# Substitutions in a minibinder against UPF0102 protein BHV99_01445

The target is UPF0102 protein BHV99_01445 from Eubacteriales, possibly just one domain of it.

Target sequence: MEKMMNKRKFGIIGEKIAQKYLKDNKYEIIENNYYTRNGEIDIIASKNNYIIFVEVKTRTNEKYGKPSEAVNNTKKIHMKKSAAMFLKENNFSKFTIRFDVIEVYMINGKCKINHIKQII

Starting 88-residue minibinder: QEPRYPIEDMAKQALIEMRAIAVREGKDPDATPPGTDSEEYSILFQKLALELYLEASGAPVDGYITLTEYRAILKALKPDMDEMAAEQ

Backbone model:
Amino acid sequence: MEKMMNKRKFGIIGEKIAQKYLKDNKYEIIENNYYTRNGEIDIIASKNNYIIFVEVKTRTNEKYGKPSEAVNNTKKIHMKKSAAMFLKENNFSKFTIRFDVIEVYMINGKCKINHIKQII
Amino acid sequence: QEPRYPIEDMAKQALIEMRAIAVREGKDPDATPPGTDSEEYSILFQKLALELYLEASGAPVDGYITLTEYRAILKALKPDMDEMAAEQ
């Protein structure tokens, strides 16, 4: 079994769990896996007057789960550019923009979620 | 033909078995990483894992699974989880 295929599988699982978590918390999912030349936004959601651009991180070890370091500055720049492209294509002029990270931990068969709001 | 079971039921069973494995290995089966949890997210994790590994084996993903498939996937899943953690 190939290591890269397993990592991809856990990433897919993490994104689907993050989507359910957002729905359970009254977010509306607008788009999944929005691709631009600047990269991918994993989930675009709305709640109240917010449009939220979400990066999903899958973790299988607590040792690597420092929340404040989940997204580096280069990724933040790419997220902002991709969000700008999405907003240019869609009319959300009355919405406030927010960037979040959702960490999905998968340890000993259990799953936990850490939602880090407003990382930018 | 071998009997087939709803994947959701087998996902619940998989969670029970993974916790039992943790106990046998001297681990805390209730070790709590940071964040929000519920049994529902753990069951969803197991269900999605069963579905993705079943698909990779070439079997249909139609909401059902045999015990033979289930056991093979559980055997593969535990080492893959440990291997991924070691690489981080």

The site spans a target helix bearing F10, I13 and I17, a hairpin from Y105 to I113, and the region around T60. Every structure and outcome here was computed, with no binding measurements involved. Each mutant was compared with the parent sequence, meaning the best design up to that point, and all substitutions were in the binder.

## 1. F45Q

F45Q greatly reduced predicted binding. From the binder's second helix, F45 had rested against target F10, I13, M106, G109 and C111, whereas the mutant could not be docked reliably. A polar amide probably made a poor replacement for a ring in this greasy patch.

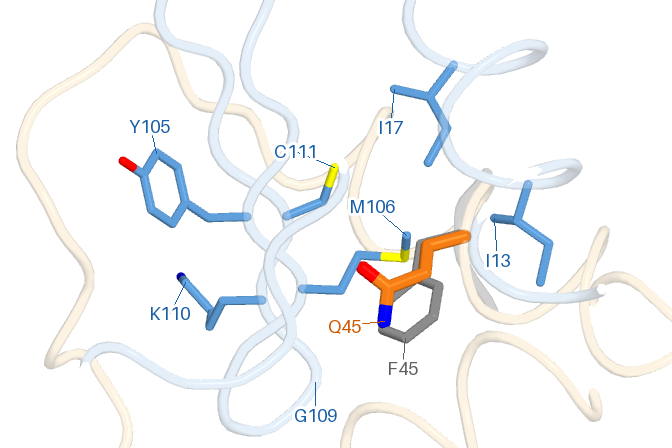
F45Q near target I13, I17 and M106, with the old side chain gray, the new one orange and target residues blue. Dashes in these pictures mark polar contacts in a single prediction; the description keeps to bonds found in a majority of the models.

## 2. D80N

Predicted binding was unchanged by D80N. In the third helix, D80 had hydrogen-bonded to target N6, while asparagine only grazed N6 and F10. Neither that bond nor the charge seemed essential, and the parent sequence stayed.

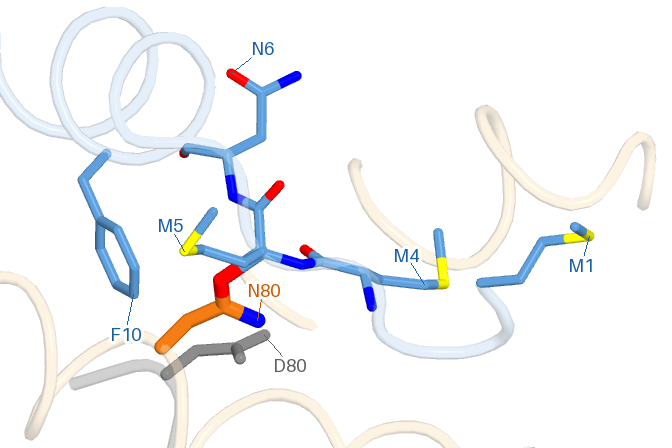
D80N beside target N6 and F10.

## 3. P34V and D37G

Together, the loop substitutions P34V and D37G left predicted binding unchanged. Valine settled against target N114, which proline had only brushed. Glycine gave up the salt bridge to target K112, and binder P33 lost its backbone bond to that lysine. These contacts may have been dispensable or offset by the valine. Neither substitution was kept.

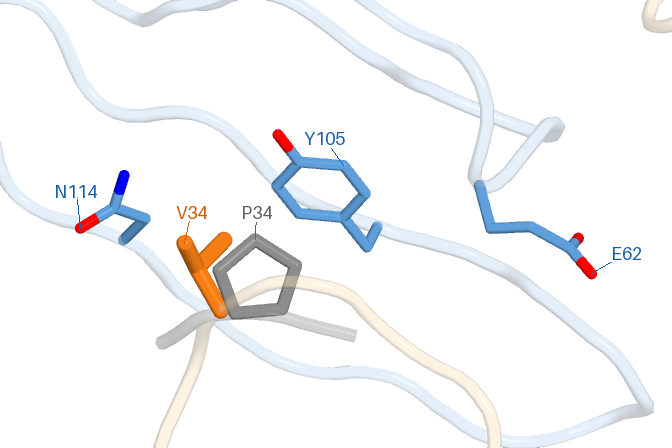
P34V with target E62, Y105 and N114.

## 4. M84F

The M84F mutant outperformed the parent sequence in silico and replaced it. Near the end of the third helix, phenylalanine touched the same target residues as methionine: K7, F10 and T60. A larger, stiffer side chain plausibly filled that space better. Binder D37 also gained a salt bridge to target K110.

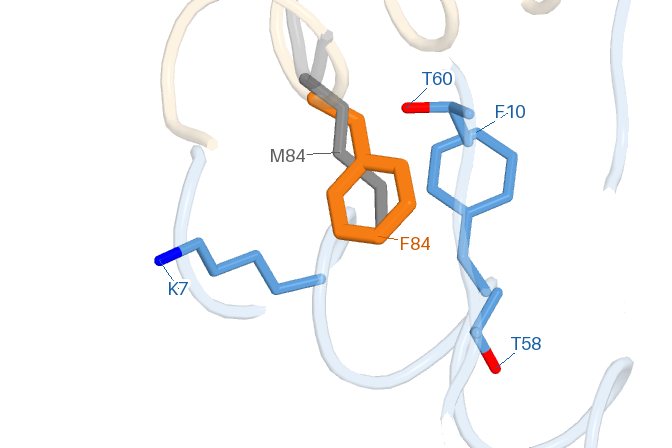
M84F among target K7, F10, T58 and T60.

## 5. S38T and F45D

Combining S38T with F45D sharply reduced predicted binding. Loop residue 38 lost its faint contact with target C111. D45 lay against target I17 and M106 instead of I13 and M106, and the binder shifted, losing contacts with target N6, N108 and K110. Placing a charge among hydrophobic side chains was the likelier cause, though it was not tested alone.

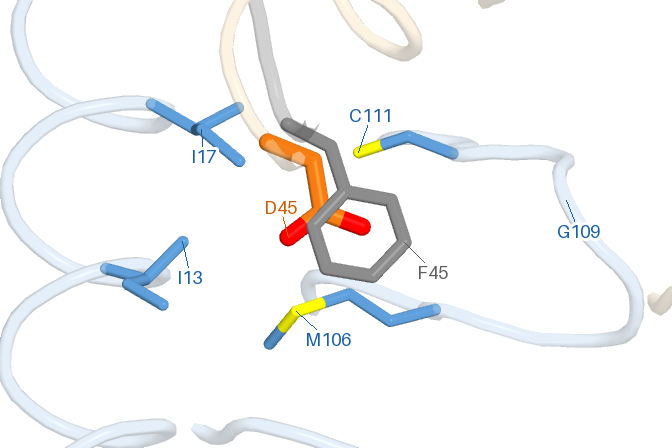
F45D with target I13, I17, M106, G109 and C111.

## 6. S38A

With S38A, predicted binding was unchanged. Serine had hardly reached target C111 and alanine made no lasting contact, so the hydroxyl appeared unimportant. Elsewhere, binder Q88 gained a hydrogen bond to target T60 and binder R19 left target K110. Serine was retained.

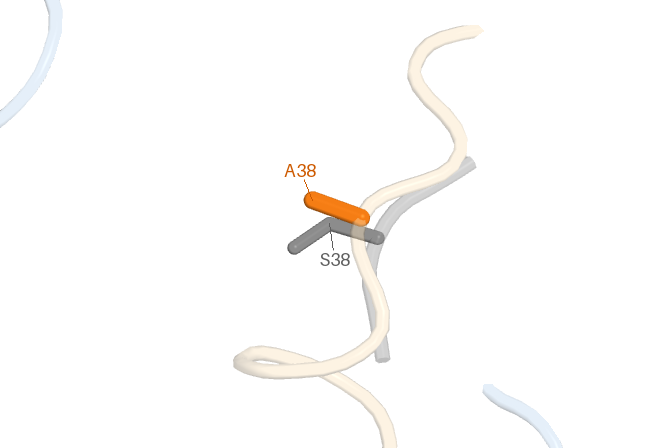
S38A, with no target residue close enough to draw.

## 7. P33R and A72K

P33R plus A72K improved predicted binding, and both entered the parent sequence. Proline had lain against target Y64 and Y105 and bonded through its backbone to K112. Arginine stretched along target Y105, I107 and K112 and hydrogen-bonded to the E62 backbone, while binder T32 lost its hold on K112. Position 72, in the third helix, made no steady target contact either way. Arginine's reach was therefore the more plausible explanation, although the pair was never separated.

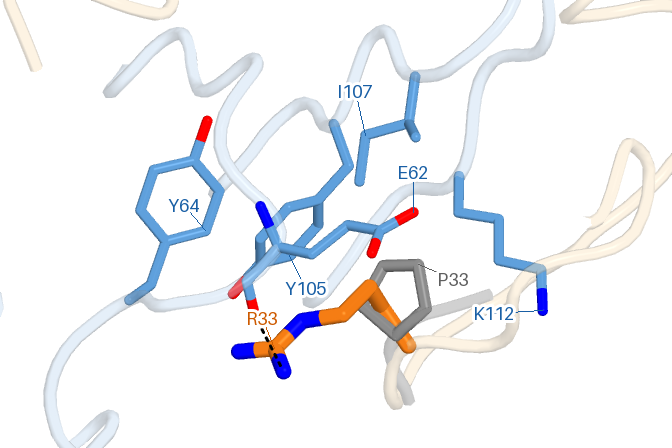
P33R with target E62, Y64, Y105, I107 and K112.

## 8. T32V

The T32V mutant underperformed in silico and was dropped. Threonine and valine both merely skimmed target K112, so the contacts did not explain the loss. The hydroxyl may have helped shape the binder's loop.

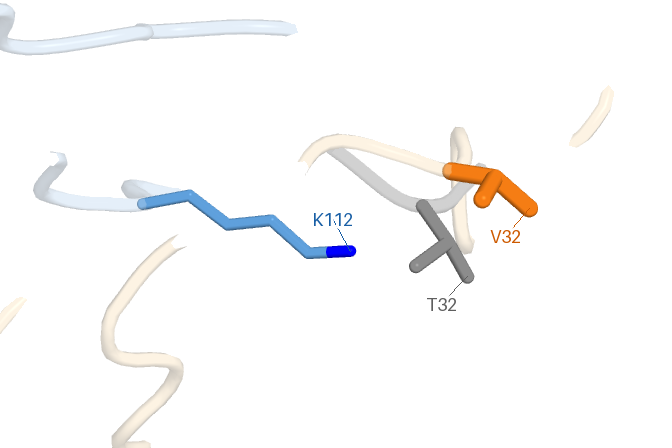
T32V next to target K112.

## 9. T32N and R33V

Predicted binding was heavily reduced by T32N with R33V. No dependable complex emerged. Valine could not have reproduced arginine's bond to the target E62 backbone, and its branching may have disturbed the loop. Position 32 had already proved sensitive, however, so either substitution could have contributed.

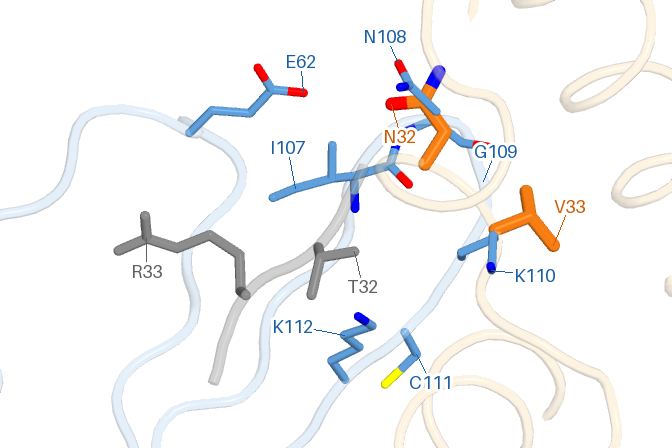
R33V and T32N near target E62, I107 and K112, with the mutant laid onto the parent sequence's pose.

## 10. M18L and R33V

Pairing M18L with R33V also reduced predicted binding severely. M18, in the first helix, had touched target G109, and R33 had lain along the hairpin, but the mutant's placement was uncertain. Two such results cast suspicion on R33V without clearing its partners.

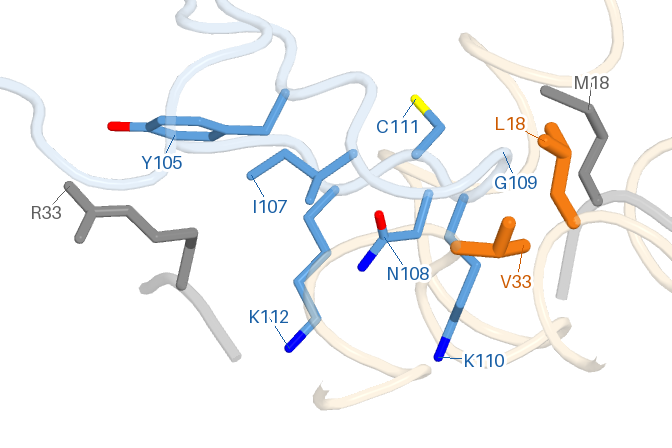
R33V and M18L near target Y105, I107 and G109, with the mutant overlaid on the parent sequence's pose.

## 11. P29D and S42M

The mutant carrying P29D and S42M underperformed badly in silico. Loop position 29 had little target contact before or after. S42, in the second helix, had hydrogen-bonded to the target C111 backbone, whereas methionine simply leaned on G109, K110 and C111. Binder R19 gained a bond to target G109, but binder D30 lost its salt bridge to K110. Replacing a small polar group probably hurt the fit, though losing proline may also have loosened the loop.

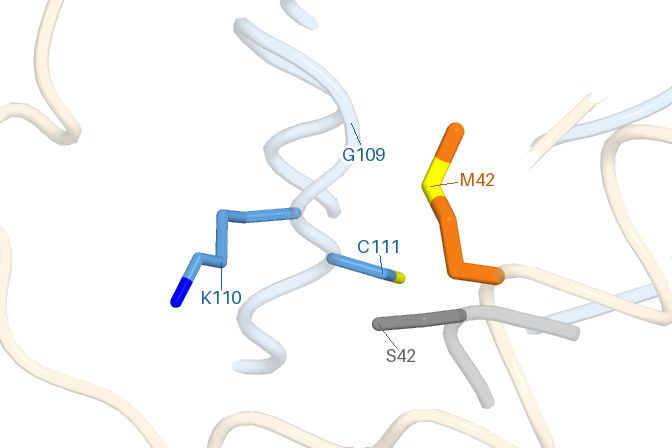
S42M against target G109, K110 and C111.

## 12. D37E and S38W

D37E with S38W reduced predicted binding. Glutamate kept aspartate's contact with target K112 and added a salt bridge to K110, while tryptophan, like serine, scarcely met C111. Binder F45 and Q46 both lost contact with target G109, suggesting that the added bulk unsettled the second helix. The parent sequence stood.

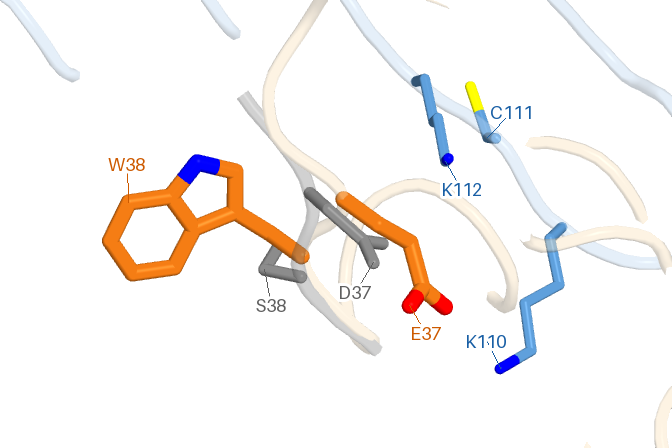
D37E and S38W beside target K110, C111 and K112.

## 13. T36P and F45R

Predicted binding was drastically reduced when T36P accompanied F45R. The mutant had no credible binding pose. T36 had formed a backbone hydrogen bond with target I113, and proline lacks the NH such pairing can require. Arginine brought a charge to the site where F45 had met target I13, M106 and G109. Either might have sufficed.

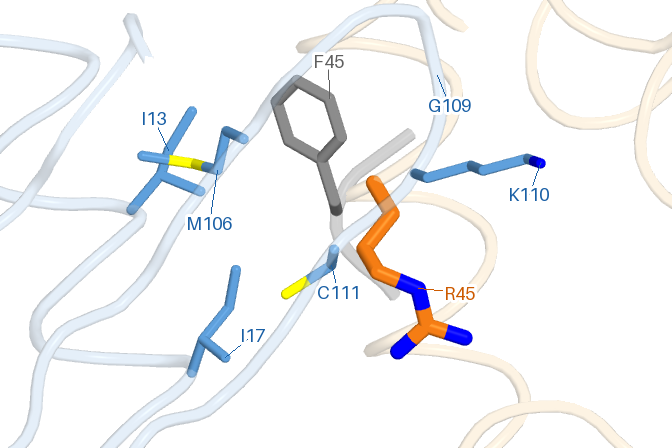
F45R with target I13, I17, M106 and C111.

## 14. M18F and T36D

M18F and T36D jointly improved predicted binding and were carried forward. F18 covered target N108 as well as G109, and D36 preserved the backbone pairing with target I113. Binder F45 picked up target I17 and C111, although a few contacts elsewhere lapsed. Fuller coverage of the hairpin tip may have helped, as might aspartate's charge near this lysine-rich surface; neither effect was isolated.

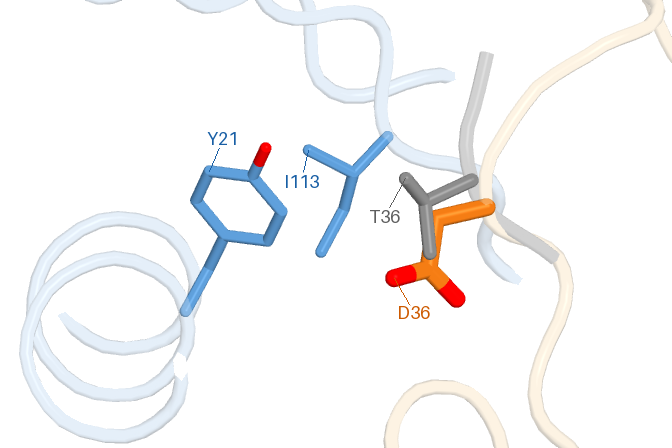
T36D near target Y21 and I113.

## 15. P34E and L52W

P34E with L52W left predicted binding unchanged. Glutamate brushed target K112 and N114, where proline had made no steady contact. In the second helix, tryptophan kept leucine's contact with target K9 but traded I13 for I12. The larger ring seemed to relocate packing without adding much, and neither substitution was adopted.

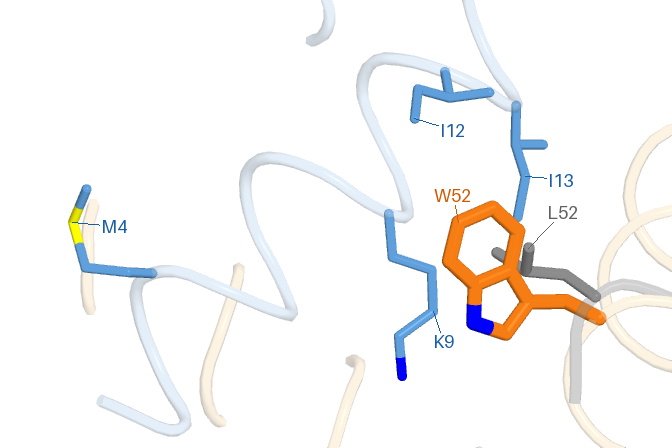
L52W with target M4, K9, I12 and I13.

## 16. K27T and D37Y

For the loop pair K27T and D37Y, predicted binding was again unchanged. Threonine hydrogen-bonded to target N108, which lysine had only grazed. Tyrosine exchanged the salt bridge to target K112 for a bond to E62 and packing along K110 to K112. Binder S38 gained a backbone bond to target C111, while D36 lost its own to I113. Gains and losses apparently balanced, and the parent sequence stayed.

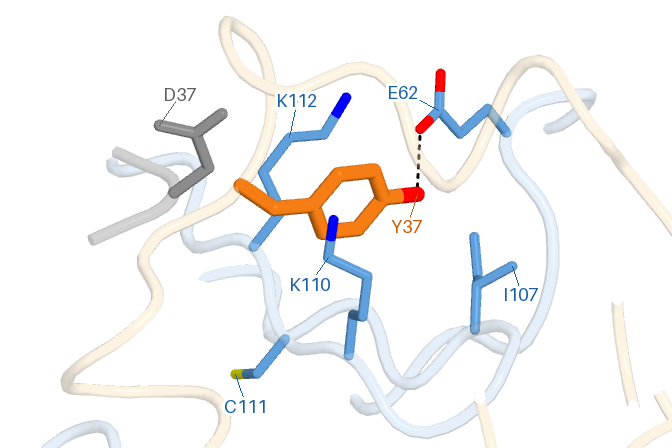
D37Y with target E62, K110, C111 and K112.

## The final design

The best design was mutant 14, carrying M18F, P33R, T36D, A72K and M84F. It far outperformed the starting design in silico, with a confidently modelled interface.

Final sequence: QEPRYPIEDMAKQALIEFRAIAVREGKDPDATRPGDDSEEYSILFQKLALELYLEASGAPVDGYITLTEYRKILKALKPDMDEFAAEQ

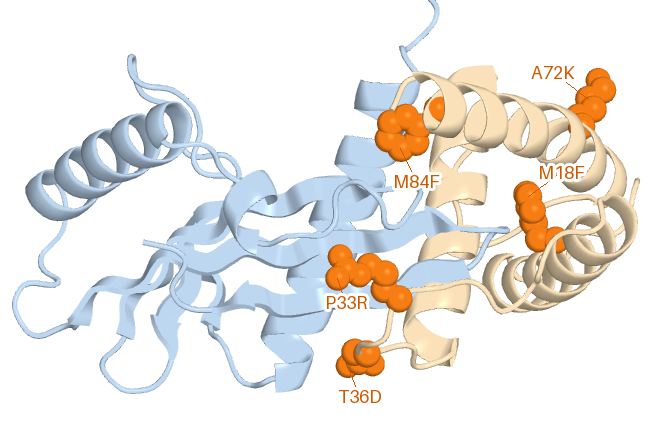
The final complex, with the target pale blue, the binder pale orange and side chains that differ from the start as orange spheres.

## What this target wants from a binder

The predictions favored hydrophobic contact with the target's helix and hairpin. Binder F45 sat centrally against target I13, I17, M106 and C111, and every mutant with a polar or charged residue there fared far worse. Phenylalanine also suited binder position 84, against target F10 and T60. Binder Y41, L44 and L48 added packing but were never varied.

Along the hairpin, the favored design had an aromatic residue at binder position 18, a long arginine at 33, a small serine at 42 bonding to the target C111 backbone, and D36 pairing with the I113 backbone. Support for each came from double substitutions and so remained tentative.

The predictions argued against valine at binder position 32 and, less certainly, valine at 33, proline at 36 and bulk at 38 or 42. Positions 34, 37, 52 and 80 appeared more forgiving, and an extra salt bridge or hydrogen bond did not guarantee better predicted binding.